# Designing a nanobody against translation initiation factor IF-3

Target, bacterial translation initiation factor IF-3: MELARRVGLDLVEISPNAEPPVCKVMDFGKYKYEIQKKAQEAKKKQKVVEIKEIKIRPNIAEGDYGVKLKNARKFIAEGNKVRVSLQFKGREITHNELGFAVIQKFKADMSDVAKVELEPKLEGKQIFLVIIPN

Starting nanobody, numbered sequentially along its chain: QVQLQESGGGLVQPGGSLRLSCAASGFTFSNSDLSWVRQAPGEGREWVSSIFGDDGRPYYADSVKGRFTIARDNVKNTLYLLMDSLKSDDTAVYYCARLDLGTGIASWGQGTQVTVSS

Backbone model:
Amino acid sequence: MELARRVGLDLVEISPNAEPPVCKVMDFGKYKYEIQKKAQEAKKKQKVVEIKEIKIRPNIAEGDYGVKLKNARKFIAEGNKVRVSLQFKGREITHNELGFAVIQKFKADMSDVAKVELEPKLEGKQIFLVIIPN
Amino acid sequence: QVQLQESGGGLVQPGGSLRLSCAASGFTFSNSDLSWVRQAPGEGREWVSSIFGDDGRPYYADSVKGRFTIARDNVKNTLYLLMDSLKSDDTAVYYCARLDLGTGIASWGQGTQVTVSS
Repeated sequence: MELARRVGLDLVEISPNAEPPVCKVMDFGKYKYEIQKKAQEAKKKQKVVEIKEIKIRPNIAEGDYGVKLKNARKFIAEGNKVRVSLQFKGREITHNELGFAVIQKFKADMSDVAKVELEPKLEGKQIFLVIIPN
Repeated sequence: QVQLQESGGGLVQPGGSLRLSCAASGFTFSNSDLSWVRQAPGEGREWVSSIFGDDGRPYYADSVKGRFTIARDNVKNTLYLLMDSLKSDDTAVYYCARLDLGTGIASWGQGTQVTVSS
């Protein structure tokens, strides 16, 4: 019999004939197991978690935008942080509001699977956005 | 031909309200990426608010969040910016813009002046 079938939302009946001490022991064992499981999952996430960088141009073409978006979704699904950077060159900086609109659109298109760790901010000739898995 | 024309600007006291309008023609309005951008005297342009595609969800710069409301009327092909609790820092020319991802160039209106006098 698989133990997992009965571990759902509530305490599983371990044994109808068990004395209270047995229930306490099983509850204590489950508690330790859950802590170890959470620690192991956190360790796996930490080992897999990377910061993936996605670079976007202010004048990015629609097809290329779609590719960048697809890659970002893949990285988020893998448990990684994504740093989206938008670099201005030359006189492009005089139209940085367009870069903000593009990166805000990217944030919007990712909002179903990611949350914002660092809101878009202009630093030098770049706008940075950092998003993480929900 | 893409055309955007802003209106509704004016002189208002701090704490006042204004509604800006942007009449649009020459493109499919209902699924466009539409934005308000402003330029204060002597400063660069600042992104203010957007609605992207056919999704009605609005997005705002931190400087205007909670005070400004962007709205789109697909029947009248008009984008609105409802501005409440206006501050002197909101003084600027406000532009309606359509983001064109294929060219990286936004189409602009001529702008409407908003002046919040202290």

The structures and binding effects described here come from computational prediction, not from measurement.

Round 1. Problem: After L101->W and G102->N in the binder's CDR3, does predicted binding go down? Solution: Yes, sharply, so the starting nanobody remains the working design. Binder L101 rests against target E62, Y65 and K105, while binder G102 grazes target A61 and E62. The variant cannot be placed reliably on the target. Two larger side chains may crowd this patch, but their effects cannot be separated.

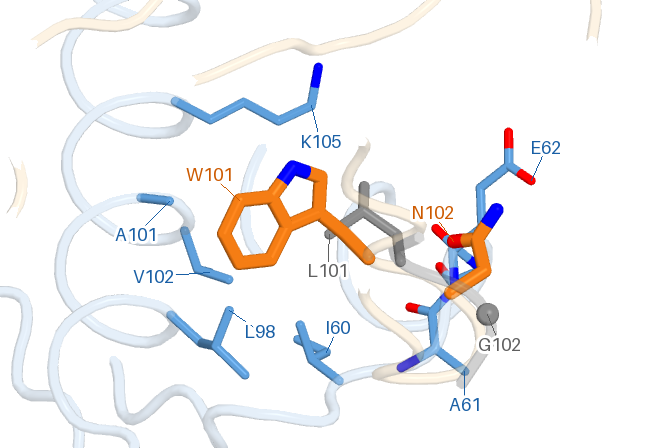
L101->W and G102->N near target A61, E62 and K105, with old side chains gray, new ones orange and target residues blue. The close-ups each come from a single predicted structure, whose polar contacts are dashed; only those that persist from model to model count as bonds in the text.

Round 2. Problem: Explain whether D33->Q in CDR1 with Y59->D in CDR2 gains or loses affinity against the working design. Solution: It loses much of its predicted affinity and is dropped. Binder D33 forms a salt bridge with target K105, and binder Y59 lies against target K107 and A108. The replacements remove the bridging charge and a broad aromatic surface. Either loss could matter, and no dependable complex emerges.

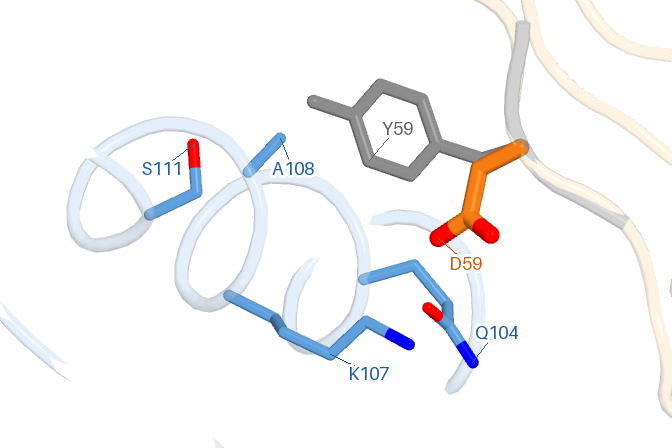
Y59->D beside target Q104, K107 and A108.

Round 3. Problem: Would G102->Y, G104->N and A106->F in CDR3 be a step backward for this binder? Solution: Yes, modelled binding worsens greatly, and none is kept. The small original residues only brush the target, around its P58, N59, A61, E62 and L98. With bulkier ones, the binder's placement is uncertain. The loop may lack room for them, or may need the backbone freedom of glycine.

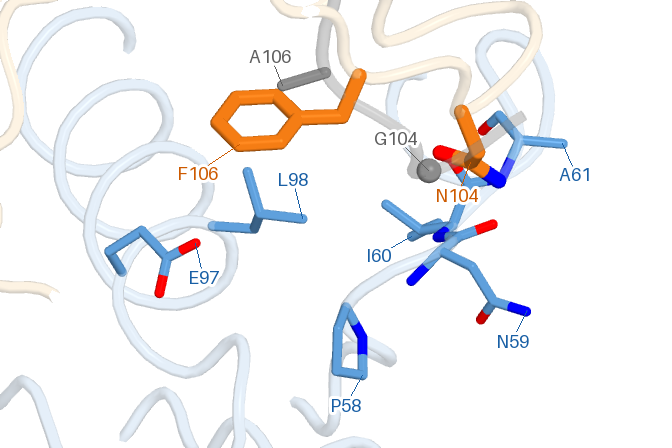
A106->F and G104->N near target P58, N59 and L98.

Round 4. Problem: Is the effect on affinity of F52->Y in CDR2 with G104->N in CDR3 positive, negative or null? Solution: Strongly negative in the prediction, so the working design stands. Binder F52 contacts Q104, K105 and A108 on a target helix, where an added hydroxyl could be costly to bury. However, G104->N also featured in the previous loss, and there is no trustworthy structure to decide between them.

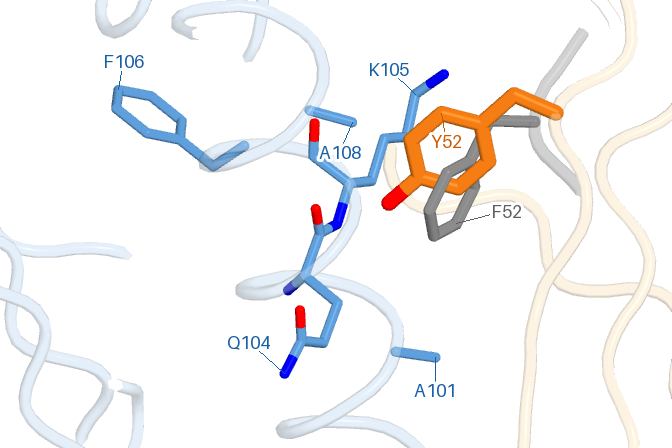
F52->Y beside target Q104, K105 and A108.

Round 5. Problem: With D33->N in CDR1, G56->N in CDR2 and L101->N in CDR3, is binding expected to fall? Solution: No, it is expected to rise, and all three enter the working design. Binder position 33 gives up its salt bridge to target K105, while position 56 has no lasting contact before or after. Binder N101 trades leucine's packing for a backbone hydrogen bond to target N59. The whole binder shifts: its R45 gains a hydrogen bond to the backbone of target T94, its F52 leaves target Q104 and A108 for A101 and V102, and its R57 loses a hydrogen bond to target S111. The gain may come from this new seating, with more hydrophobic partners for F52, but no single replacement can be credited.

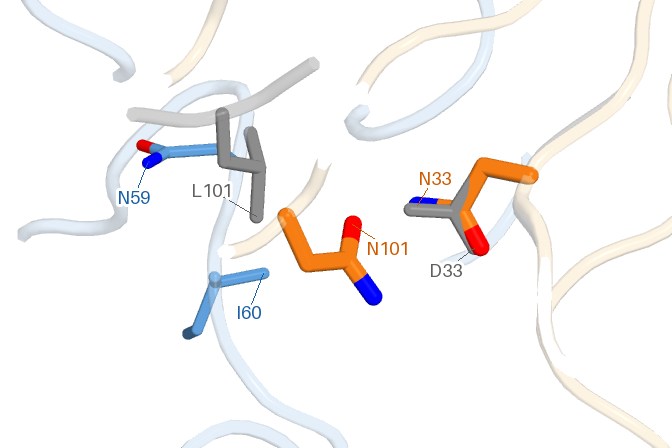
L101->N and D33->N, shown with target N59 and I60.

Round 6. Problem: Does the variant with Y59->W in CDR2 and L99->N in CDR3 gain or lose affinity? Solution: It loses predicted affinity heavily and is set aside. Binder Y59 now lies against target K105 and A108 and hydrogen-bonds to target D109. Binder L99 covers target P58, N59 and L98. Tryptophan lacks tyrosine's hydroxyl and asparagine is a poor hydrophobic partner, which may explain why no clear binding mode appears.

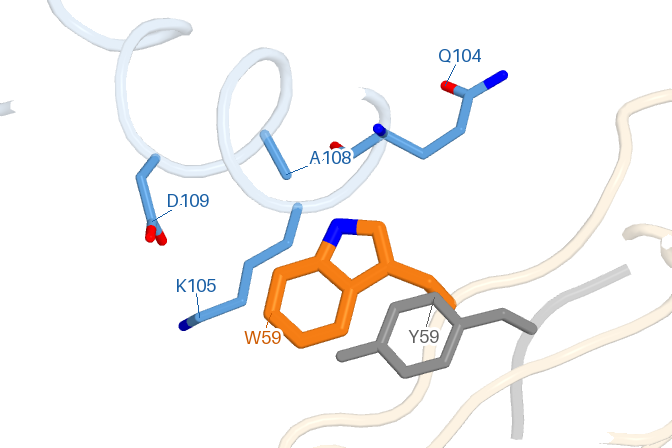
Y59->W beside target K105, A108 and D109.

Round 7. Problem: Would S35->F in CDR1, Y59->N in CDR2 and G102->Q in CDR3 set the binder back? Solution: Yes, computed binding is far weaker, and the working design is unchanged. Binder S35 lightly touches target L98 and A101, as binder G102 does target N59. The new contacts are uncertain, but phenylalanine may crowd the helix, and asparagine is probably too short to match tyrosine's reach to target D109.

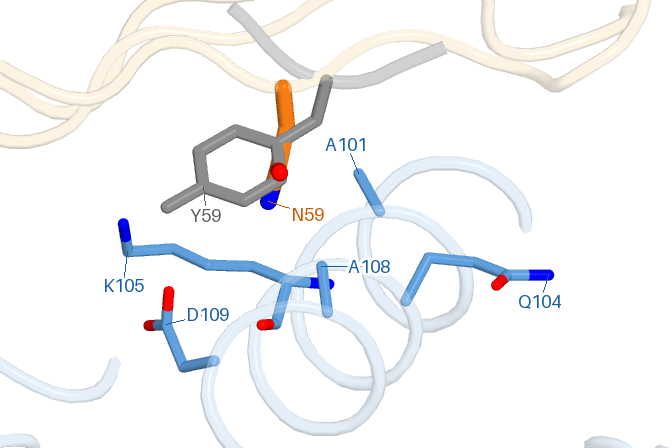
Y59->N with target Q104, K105, A108 and D109.

Round 8. Problem: Do Y59->R in CDR2 and A106->T in CDR3 have a positive, negative or null effect on affinity? Solution: The predicted effect is very negative, and neither is retained. Arginine might seem a good partner for target D109, but it sacrifices the ring lying on target K105 and A108. Binder A106 sits against target H95, where branched threonine may fit poorly. No reliable complex is available to check either idea.

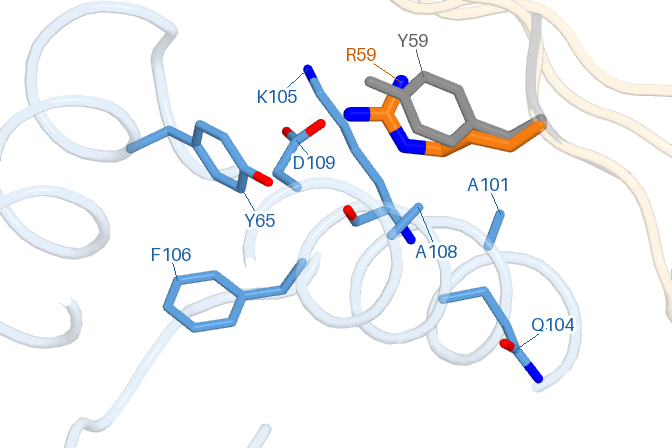
Y59->R near target K105, A108 and D109.

Round 9. Problem: After Y59->K in CDR2 and N101->L in CDR3, does modelled binding drop? Solution: Yes, steeply, so both are discarded. The variant finds no convincing position on the target. Lysine, like arginine, offers target D109 a positive charge but lacks the ring. Restoring leucine at binder position 101 might also disfavor the shifted arrangement and its backbone hydrogen bond to target N59.

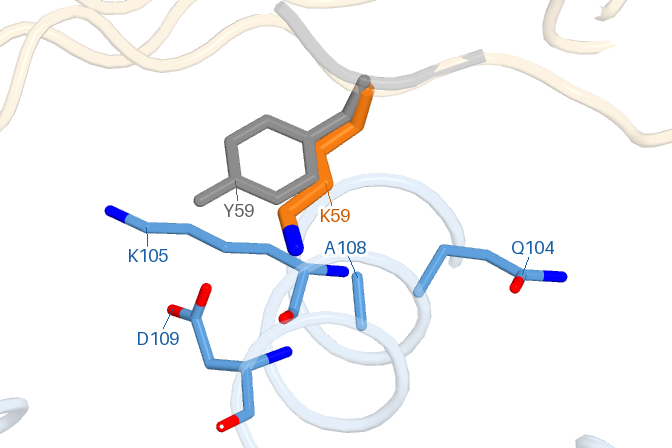
Y59->K beside target K105, A108 and D109.

Round 10. Problem: Explain whether N56->D in CDR2 with A97->Y in CDR3 gains or loses affinity. Solution: It loses a great deal of computed affinity and is not adopted. Binder N56 has no stable target partner, whereas binder A97 nestles against target L98. The variant's geometry is unresolved, but tyrosine plausibly overfills alanine's space. Another negative charge beside binder D54 and D55 could also hurt.

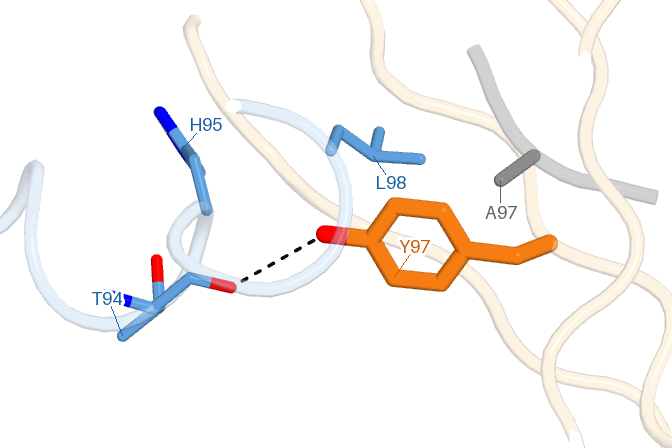
A97->Y near target T94, H95 and L98.

Round 11. Problem: Would R57->K in CDR2 and I105->L in CDR3 be a step backward? Solution: No, they are a predicted step forward, and both join the working design. Lysine preserves arginine's salt bridge with target D109. Binder I105 had no persistent contact, while L105 just reaches target H95. These small contact differences do not really explain the gain.

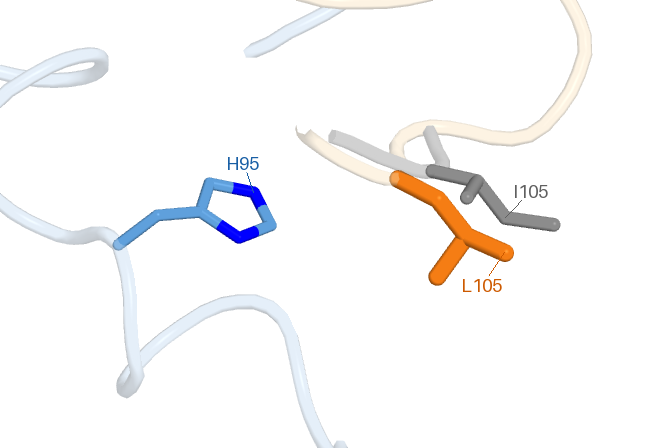
I105->L beside target H95.

Round 12. Problem: Is the effect on affinity of A97->W and L99->T in CDR3 positive, negative or null? Solution: Negative by a wide margin in the model, so neither is carried forward. Both original residues press against target L98, and the variant has no well-defined fit. Tryptophan may be too large for one position, and threonine too short and polar for the other.

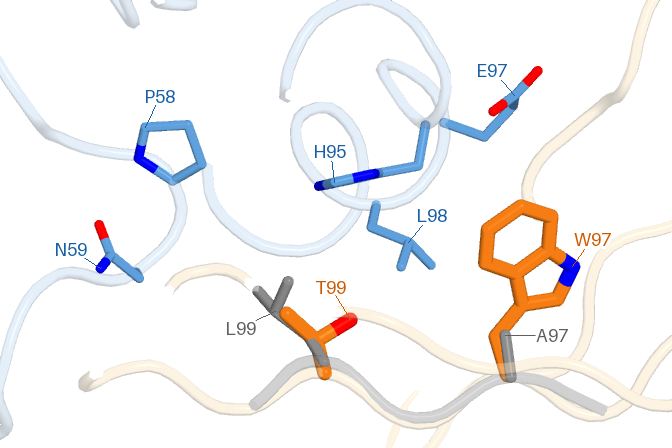
A97->W and L99->T near target N59, H95 and L98.

Round 13. Problem: With F52->L and Y59->H in CDR2 and T103->I in CDR3, does predicted binding weaken? Solution: Yes, severely, and the working design stays. Binder F52 spans target A101, V102 and K105, binder Y59 continues along that helix, and binder T103 skims target N59. The new complex is too uncertain to interpret, though the smaller leucine and histidine would probably cover less of the helix.

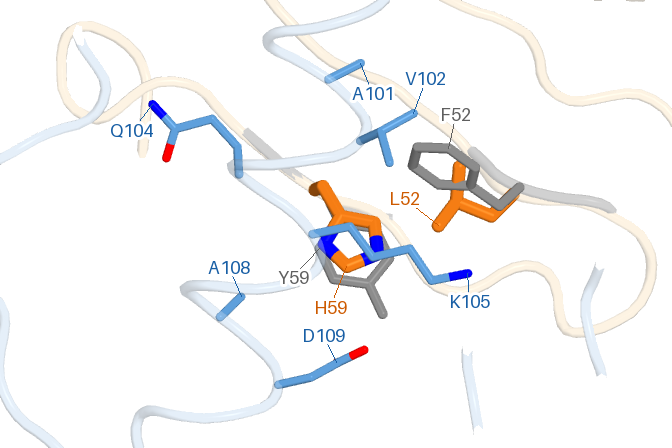
Y59->H and F52->L along target A101, V102, K105, A108 and D109.

Round 14. Problem: Does G53->S in CDR2 with N101->T in CDR3 gain or lose affinity against the working design? Solution: It gains predicted affinity, and both replacements are kept. Binder position 53 makes no steady contact either way, and T101 retains the backbone hydrogen bond to target N59. Binder L99 picks up packing against target N59, while binder G104 loses a backbone hydrogen bond to target H95. A subtle adjustment of either loop may be responsible.

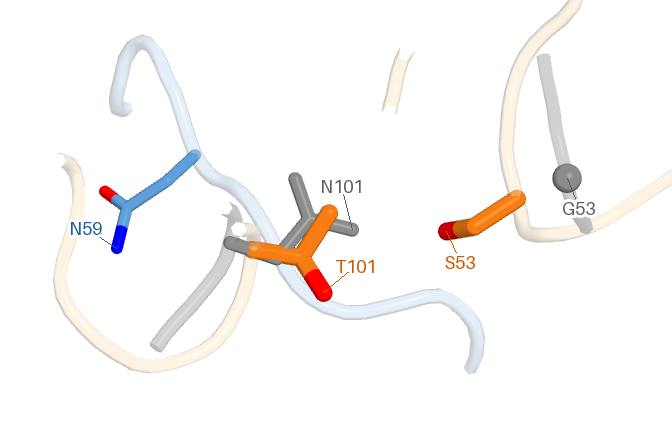
N101->T and G53->S, shown with target N59.

Round 15. Problem: Would Y59->R in CDR2 with A106->H in CDR3 move this binder backward? Solution: Yes, expected binding is much worse, and the pair is rejected. Binder Y59 engages target K105, A108 and D109, and binder A106 meets target H95. As in round 8, arginine comes with a larger residue at 106 and no credible complex forms, so loss of the ring and crowding both remain possible causes.

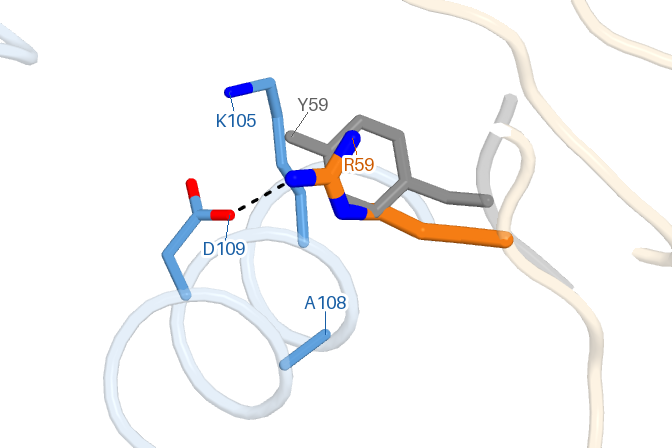
Y59->R alongside target K105, A108 and D109.

Round 16. Problem: Do D55->Y in CDR2 and D100->Y and G104->L in CDR3 affect affinity positively, negatively or not at all? Solution: Very negatively, as computed, and all are left behind. Binder position 55 escapes the like charge of target D109 but loses its salt bridge to target K105. Binder position 100 loses its light touch on target N59. Binder L104 rests on target P58, where glycine only grazed target N59 and H95. Meanwhile, binder A97 and W108 lose their packing against target L98, and binder L99 against target N59. The new contact apparently cannot repay these losses.

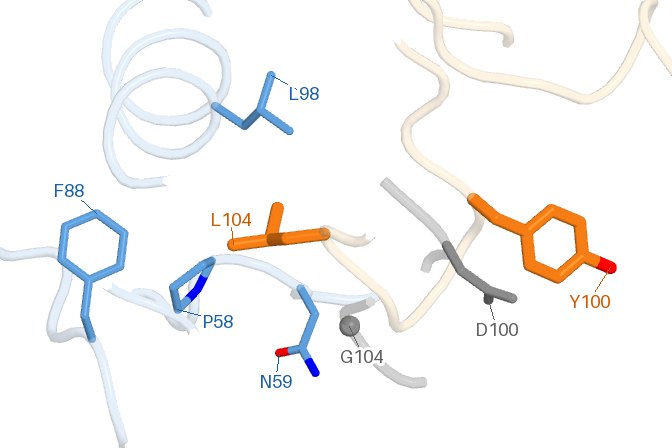
G104->L and D100->Y near target P58, N59 and L98.

Round 17. Problem: After L99->M and T101->L in CDR3, is binding predicted to go down? Solution: Yes, by a lot, so the working design is retained. Binder M99 keeps leucine's contacts with target N59 and L98 and adds target P58. Binder L101 keeps the backbone hydrogen bond to target N59 and also leans against that residue. The contacts do not account for the loss, a reminder that extra packing need not improve a design.

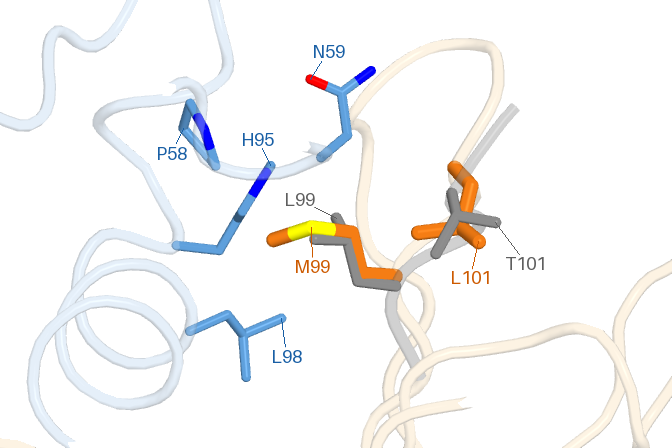
L99->M and T101->L near target P58, N59 and L98.

The best design is that of round 14, with far better predicted binding than the start. Relative to the starting nanobody, it carries D33->N, G53->S, G56->N, R57->K, L101->T and I105->L.

Final sequence: QVQLQESGGGLVQPGGSLRLSCAASGFTFSNSNLSWVRQAPGEGREWVSSIFSDDNKPYYADSVKGRFTIARDNVKNTLYLLMDSLKSDDTAVYYCARLDTGTGLASWGQGTQVTVSS

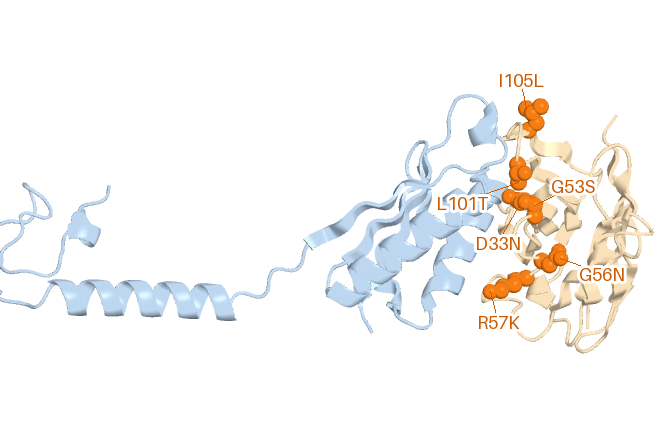
The final complex, with the target pale blue, the binder pale orange and side chains that differ from the start as orange spheres.

The predictions favor a binder that lays aromatic side chains along the target helix running from E97 to D109. Binder W47 covers target F100, A101 and Q104, and binder F52 covers target A101, V102 and K105. Binder Y59 adds both packing and a hydrogen bond to target D109. Every variant lacking that tyrosine fares far worse, although each also carries other replacements. Around target H95 and L98, the favored binder residues are small alanines at 97 and 106, with hydrophobic L99 and W108.

Charged residues border this modelled core. Binder R45 pairs with target E97, binder D54 and D55 with target K105, and binder D62 with target K107. The framework contacts are never tested by replacement. At binder position 101, the better designs have a small polar residue, asparagine or threonine, with a backbone hydrogen bond to target N59.

The predictions argue against replacing binder F52, Y59 or L99, enlarging its A97, G102, G104 or A106, or returning to leucine at 101. Since replacements always come in groups, these are patterns rather than isolated effects. They favor mostly modest changes in the loops around an intact aromatic and hydrophobic core.